# Design review of a minibinder against a DUF3888 protein

Target sequence: MMKLLFIFFISTYLSVASAEQVVPSHVPVAVSDVKTYRIGKYIVKIIEYNTRAEDQLVMELFVPPEYKFIQRRVINKINVNIYGKDQVQDFRDTAGVFFKNIKVEEEIIKFQVEFYVRRGSGYYISECVVDVNSGSLPEPVCRHIPEDE

Starting binder sequence: DELLDYLRNIARILQRIKEKNGRPLTLDEVRRVISTYFGVTDDDPGVEEIIKLLEEKGYIKIIIDDDDDDYEVEVKPV

Modelled complex:
Amino acid sequence: MMKLLFIFFISTYLSVASAEQVVPSHVPVAVSDVKTYRIGKYIVKIIEYNTRAEDQLVMELFVPPEYKFIQRRVINKINVNIYGKDQVQDFRDTAGVFFKNIKVEEEIIKFQVEFYVRRGSGYYISECVVDVNSGSLPEPVCRHIPEDE
Amino acid sequence: DELLDYLRNIARILQRIKEKNGRPLTLDEVRRVISTYFGVTDDDPGVEEIIKLLEEKGYIKIIIDDDDDDYEVEVKPV
Repeated sequence: MMKLLFIFFISTYLSVASAEQVVPSHVPVAVSDVKTYRIGKYIVKIIEYNTRAEDQLVMELFVPPEYKFIQRRVINKINVNIYGKDQVQDFRDTAGVFFKNIKVEEEIIKFQVEFYVRRGSGYYISECVVDVNSGSLPEPVCRHIPEDE
Repeated sequence: DELLDYLRNIARILQRIKEKNGRPLTLDEVRRVISTYFGVTDDDPGVEEIIKLLEEKGYIKIIIDDDDDDYEVEVKPV
């Protein structure tokens, strides 16, 4: 991670591109990692950001052979059930959010979201899945991983 | 106690940022984590008090660079 990228996470110089424009290979400064996965006949790029520059995980779906861009899914909040209570956790309302254990099993993208409660003494881990089987990037389905007993 | 839990959580957040960025944090970055955690501004006097407590507990070490005033922060394992 370059020191300059962290400094710029509070900068507003990232341009808003025209809608539906295919992003060229040039990577915006706030991005910390881009991984490419082949999932069935599709290609999915998973884009991670410097912590606190963007509290989000982004997925982009492409169709070979021309690698036509089809869909962008911005994951900046999740629906979770924590101890029997359904809730929407917006990542902007946390003290920090981290995406980890990102992997692809068959046509399912799995990842974990670790988030810290503001003014709280704990953190939560949710396991999320995105099923690409339908040829789209649906909203992630997330479940809370309970603390050890 | 509650304060110790807050310090541990802040230290864990700092450690995760260090791991993600692959470099030491600057002192300004540490201030931002603390201010965000408590919902205050970066210059709130309480932010500096938390930094002192993190240092006293051994969770961070402030490294002074004699070439400029851009302090680096070594984050210790929790």

The target was a DUF3888 domain-containing protein, or possibly one domain of it, from a hydrothermal vent metagenome. The site centred on a strand surface bearing A95, F98 and Y116, with the oppositely charged K100 and E114 alongside. It was bordered by a loop around T51 and another running from V117 to Y123.

The 78-residue starting binder laid its first helix across this surface, while Y37 on its second helix met the target backbone at R119 and G120. All structures and binding effects described here were predicted by computation, and none is an experimental finding.

## The two helices and the periphery

Round 1 tried F38I in the binder's second helix, where the phenylalanine had only grazed target R119. The variant ranked worse than the starting design and could not be placed reliably on the target. So faint a contact did not explain the loss, though the ring may have supported the binder's own fold.

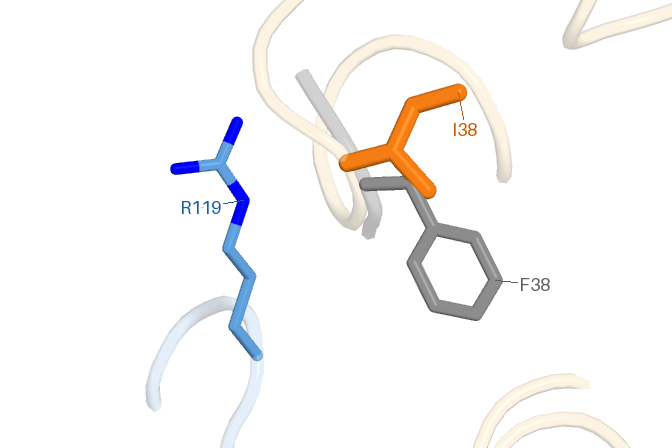
F38I near target R119, with the old side chain in gray, the new one in orange and the target in blue. These views use one predicted model apiece and draw its polar contacts as dashes; the text counts only contacts that most of the models share.

In round 2, I17V shortened a first-helix side chain that rested against target T51 and F98. The ranking was about the same, and the edit was not kept. Valine still reached F98 but no longer T51, while binder R16 gained packing against target E114. The isoleucine's extra carbon apparently contributed little.

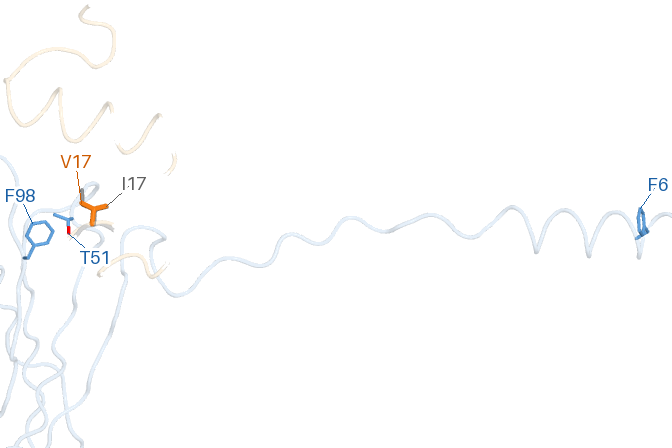
I17V with target T51 and F98.

Round 3 made E72D on the binder's second strand, at a position with no lasting target contact. It ranked roughly level with the start and was left behind. Aspartate found no steady partner either, so a swap that preserved the charge probably had little to act on.

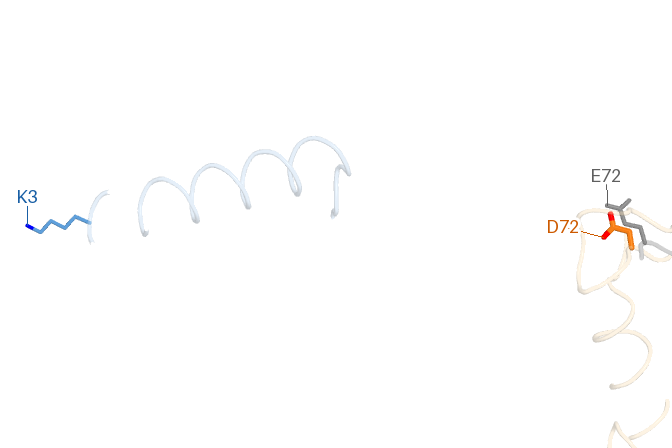
E72D, drawn with target K3.

Round 4 tested R16I. This first-helix arginine lay against target F98 and formed a salt bridge with E114, although it also sat near the positive K100. The edit was expected to hurt badly, and no dependable bound arrangement emerged. Losing the charge pairing was a likely cause, perhaps compounded by placing a beta-branched side chain in a helix.

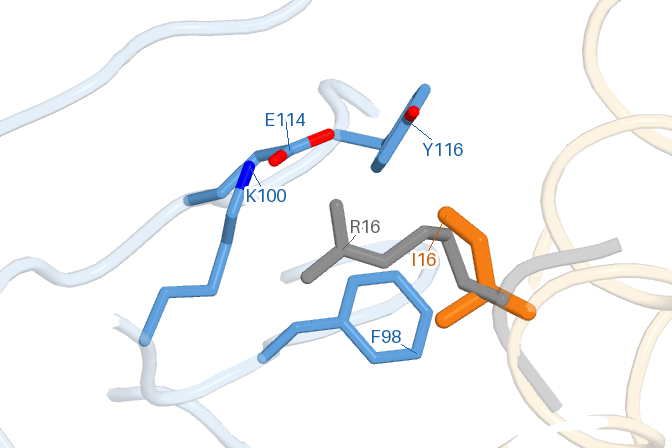
R16I among target F98, K100, E114 and Y116.

## Around the target's R118–S121 and T51 loops

Round 5 introduced G39D in the binder loop after the second helix, where glycine had made no steady contact with the target. It ranked better and became the best design so far. The aspartate formed a salt bridge with target R118, which probably explained the gain, since an acid complements a loop carrying consecutive arginines. Nearby, binder Y6 gained contact with target S121, and binder Y37 stopped packing against R119.

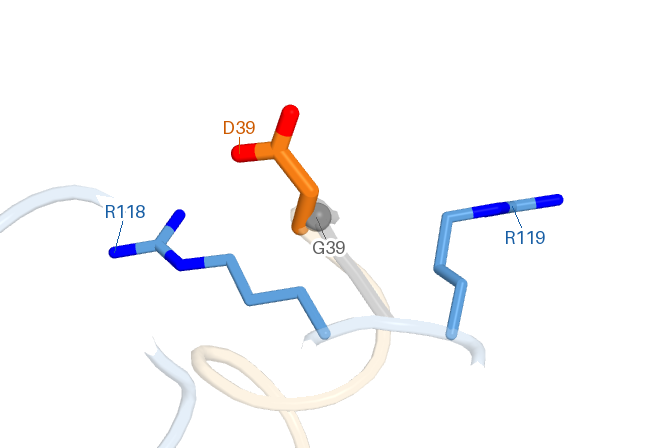
G39D beside target R118 and R119.

In round 6, Y6S replaced a first-helix tyrosine that lay along target R119, G120 and S121 and hydrogen-bonded to the R119 backbone. The result ranked far worse than the G39D design, and its position on the target was uncertain. Serine retained a hydroxyl but was probably too short to cover the loop as the ring had.

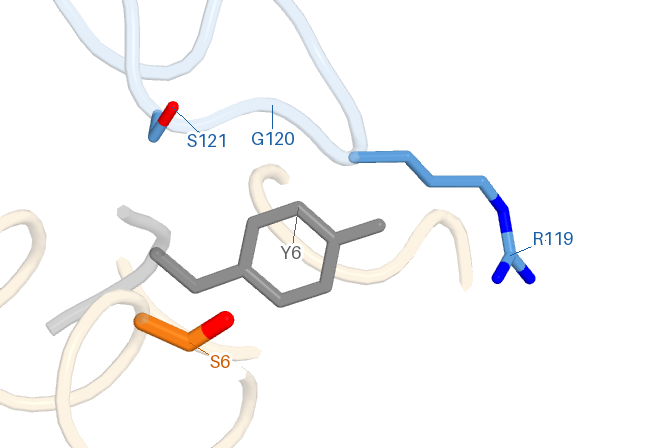
Y6S with target R119, G120 and S121.

Round 7 put a different ring at that position, Y6H, in place of the tyrosine's loop packing and backbone hydrogen bond. This edit was expected to hurt. The complex was too uncertain to read contacts from, but the smaller, more polar histidine may have matched neither the surface nor the reach of tyrosine.

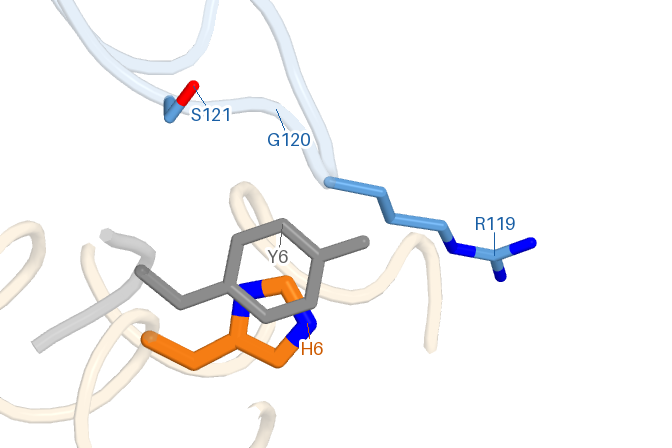
Y6H alongside the target's R119–S121 segment.

Round 8 applied I17P to the binder isoleucine that touched target T51 and F98. It ranked far worse, with no trustworthy placement of the binder. Proline lacks the backbone amide hydrogen that a helix relies on, so distortion of the first helix seemed a likelier cause than the side-chain shortening tolerated with valine.

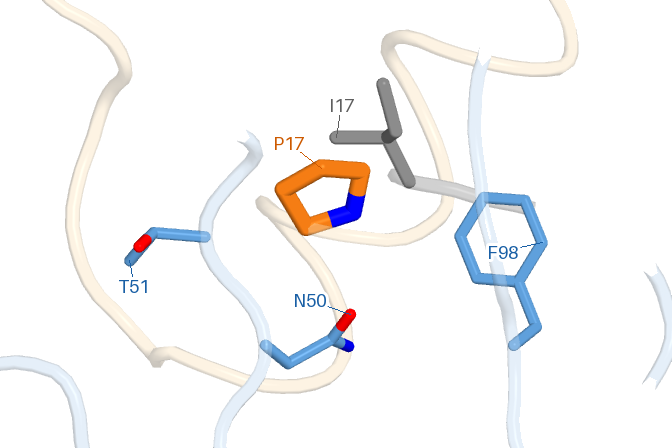
I17P near target N50, T51 and F98.

Round 9 enlarged a second-helix ring with Y37W. The tyrosine had packed against target A95 and hydrogen-bonded to the backbone of R119 and G120. The variant ranked worse, and the prediction did not settle on a binding mode. Tryptophan may have been too bulky for a spot where the two backbones approached closely.

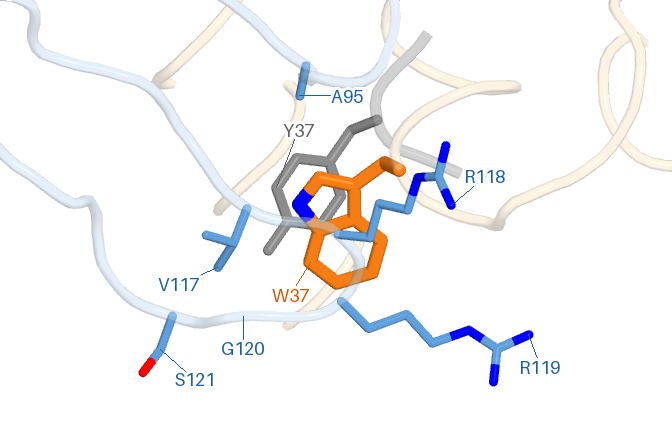
Y37W with target A95 and the V117–S121 stretch.

In round 10, Y6T again replaced the binder tyrosine that covered target R119 through S121. It ranked worse than the best design so far. Threonine merely brushed G120, without the other packing or the bond to R119. Together with serine and histidine, this suggested that the position needed the length and broad face of tyrosine.

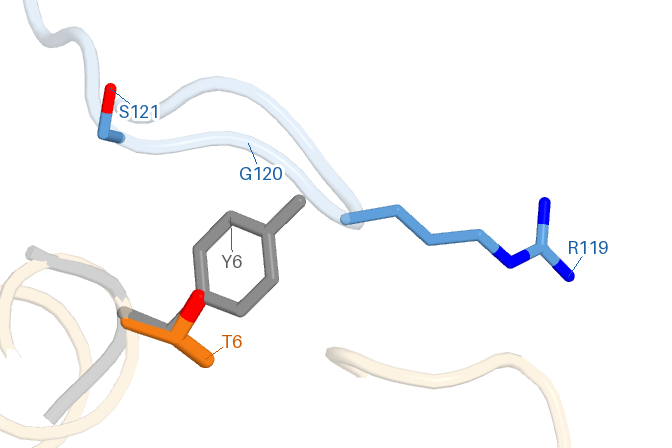
Y6T beside target R119, G120 and S121.

Round 11 tried Y37T, removing the binder ring that sat against target A95 next to the loop backbone. The ranking hardly moved, and tyrosine stayed. Threonine made backbone-to-backbone hydrogen bonds with target R119 and G120, binder T36 moved against A95 and R118, and binder N9 traded a hydrogen bond to S121 for packing. Binder D5 lost its contact with S121, and binder F38 its bond to R119. These gains and losses plausibly cancelled.

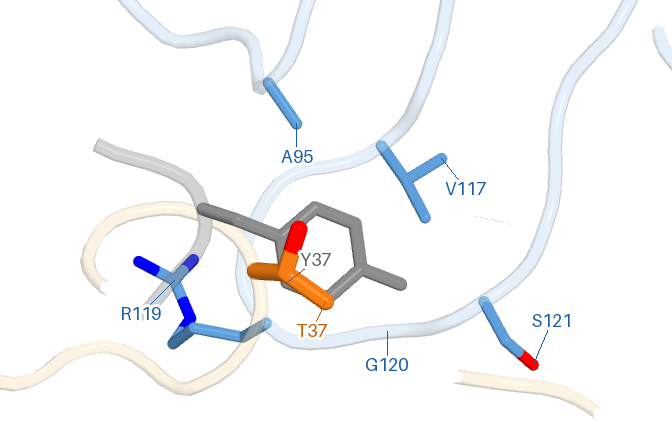
Y37T with target A95, R119 and G120.

Round 12 made F38V, at a binder residue whose backbone by then hydrogen-bonded to target R119. The change was expected to hurt, and it left the binder without a well-defined position. Valine could in principle have offered the same backbone bond, so the phenylalanine side chain may have been holding that backbone in place.

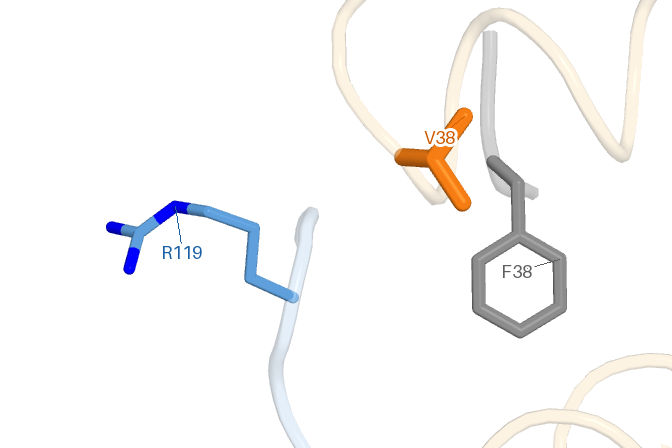
F38V next to target R119.

In round 13, D5F replaced an aspartate early in the first helix that leaned on target S121. The design ranked far worse and yielded no reliable complex. A large hydrophobic ring may have fitted poorly against this small, polar part of the loop. The edit also removed a negative charge from near a helix's N-terminus, where such charges tend to be stabilizing.

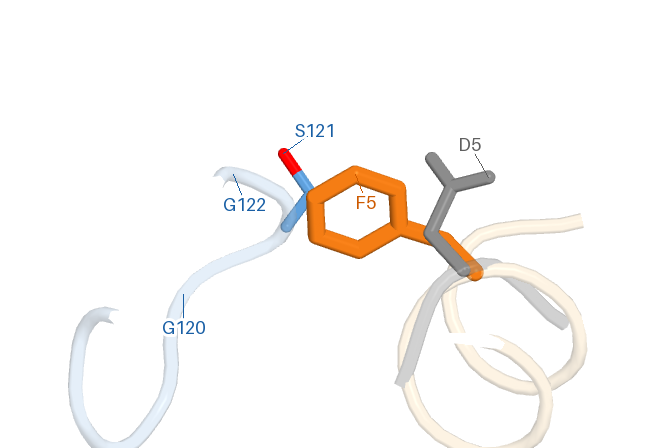
D5F laid onto the earlier design's pose, with target G120, S121 and G122.

Round 14 tested F38M on the binder phenylalanine whose backbone bonded to target R119. It was expected to hurt severely, and the binder's placement was again unresolved. Because methionine is unbranched, branching alone could not account for the losses at this position. All three replacements lacked the flat, rigid ring, which may have braced the end of the second helix.

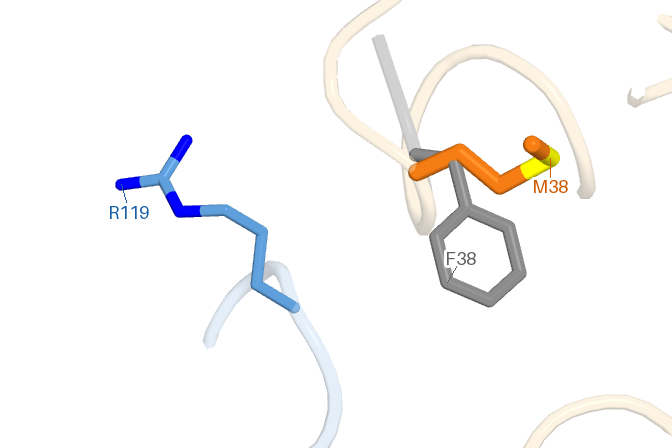
F38M, drawn with target R119.

Round 15 made Y37F, deleting the hydroxyl from the binder residue that touched target A95 and bonded to the R119 and G120 backbone. It ranked far better, making Y37F/G39D the best design so far. Phenylalanine kept the A95 contact and the backbone bond to R119, gave up the bond to G120, and packed against both R119 and G120. Binder N9 shifted a hydrogen bond from the S121 backbone to that of G120, and took over packing on S121 from binder Y6. The plain ring probably sat more snugly against the loop while leaving G120 free for N9.

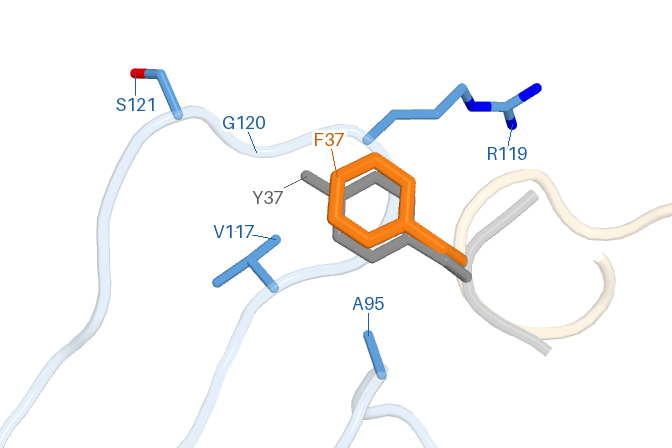
Y37F among target A95, R119, G120 and S121.

## The first helix at target K100, E114 and T51

In round 16, R16L replaced the binder arginine that lay on target F98, paired with E114 and stood near K100. It ranked worse than Y37F/G39D. Leucine packed against F98 and Y116 and binder I17 reached target R52, but the salt bridge was gone, as was the bond from binder F38 to R119. Since leucine suits helices well, the result suggested that hydrophobic contact could not replace charge pairing here.

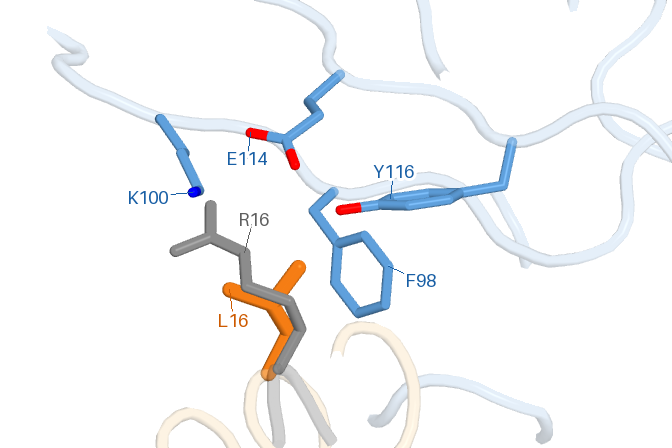
R16L with target F98, K100, E114 and Y116.

Round 17 reversed the charge of the same arginine, the partner of target E114, with R16E. The edit was expected neither to help nor to hurt appreciably, and arginine was retained. Glutamate still lay on F98, but now formed a salt bridge with K100 and faced a like charge in E114. The target apparently accepted either sign, offering each an attraction and a repulsion.

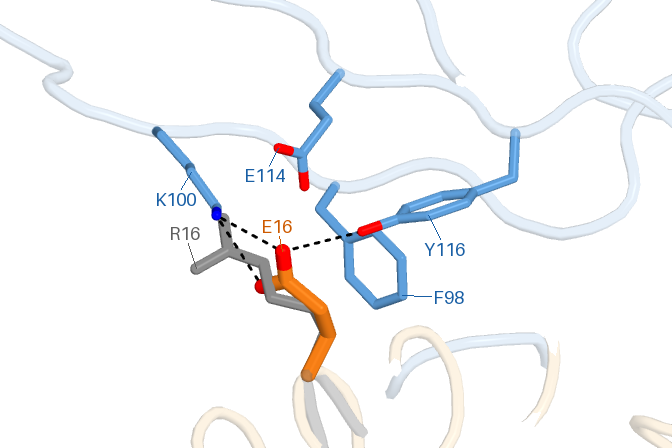
R16E near target F98, K100 and E114.

Round 18 introduced N21E toward the end of the first helix, where asparagine had no consistent target contact. The variant ranked better and was kept. Glutamate hydrogen-bonded to both the backbone and the side chain of target T51, so its greater reach probably anchored this end of the helix. Binder I13 also gained contact with target F98, while binder K20 lost a salt bridge with E48 and binder N9 lost its packing on S121.

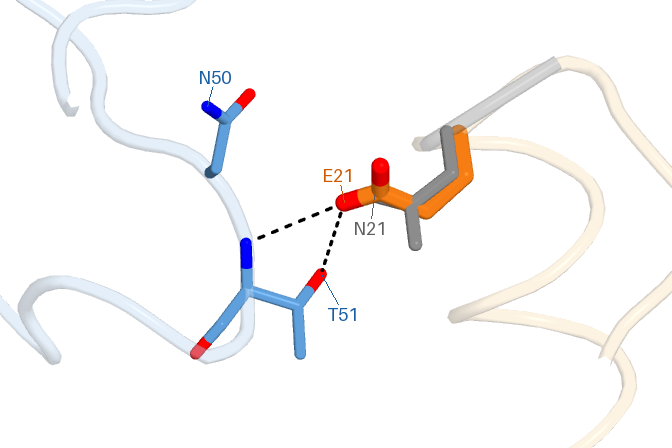
N21E beside target N50 and T51.

## The whole interface

The best design overall was N21E/Y37F/G39D. It ranked far better than the start, and its interface was predicted with confidence.

Final binder sequence: DELLDYLRNIARILQRIKEKEGRPLTLDEVRRVISTFFDVTDDDPGVEEIIKLLEEKGYIKIIIDDDDDDYEVEVKPV

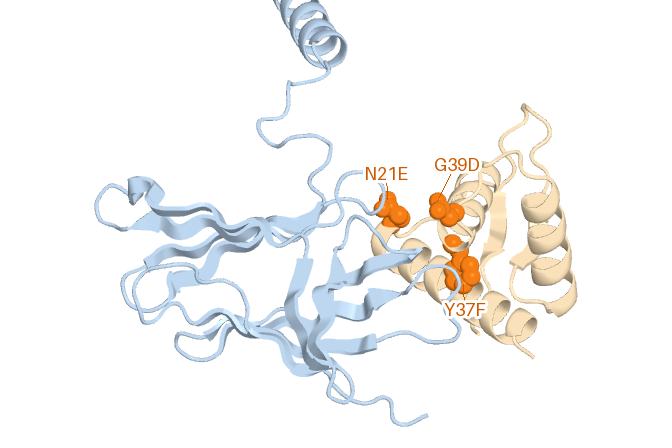
The final complex, with the target in pale blue, the binder in pale orange and the side chains that differ from the start as orange spheres.

The predictions favored a helix laid across target A95, F98 and Y116, with hydrophobic binder residues at positions 13 and 17. Isoleucine or valine served at 17. Position 16 did best with a charged side chain that could lie on F98 and pair with either K100 or E114. Binder N9, R12 and I13 all sat in the interface but were never varied, so their preferences remained unknown.

Along the target's R118–S121 loop, the predictions preferred binder tyrosine at 6, phenylalanine at 37 and 38, and aspartate over phenylalanine at 5. At the edges of the site they rewarded acids with a specific partner: binder D39 for target R118, and binder E21 for target T51.

The changes to avoid, according to these predictions, were smaller side chains at 6, loss of the ring at 38, added bulk at 5 or 37, a purely hydrophobic residue at 16, and proline at 17.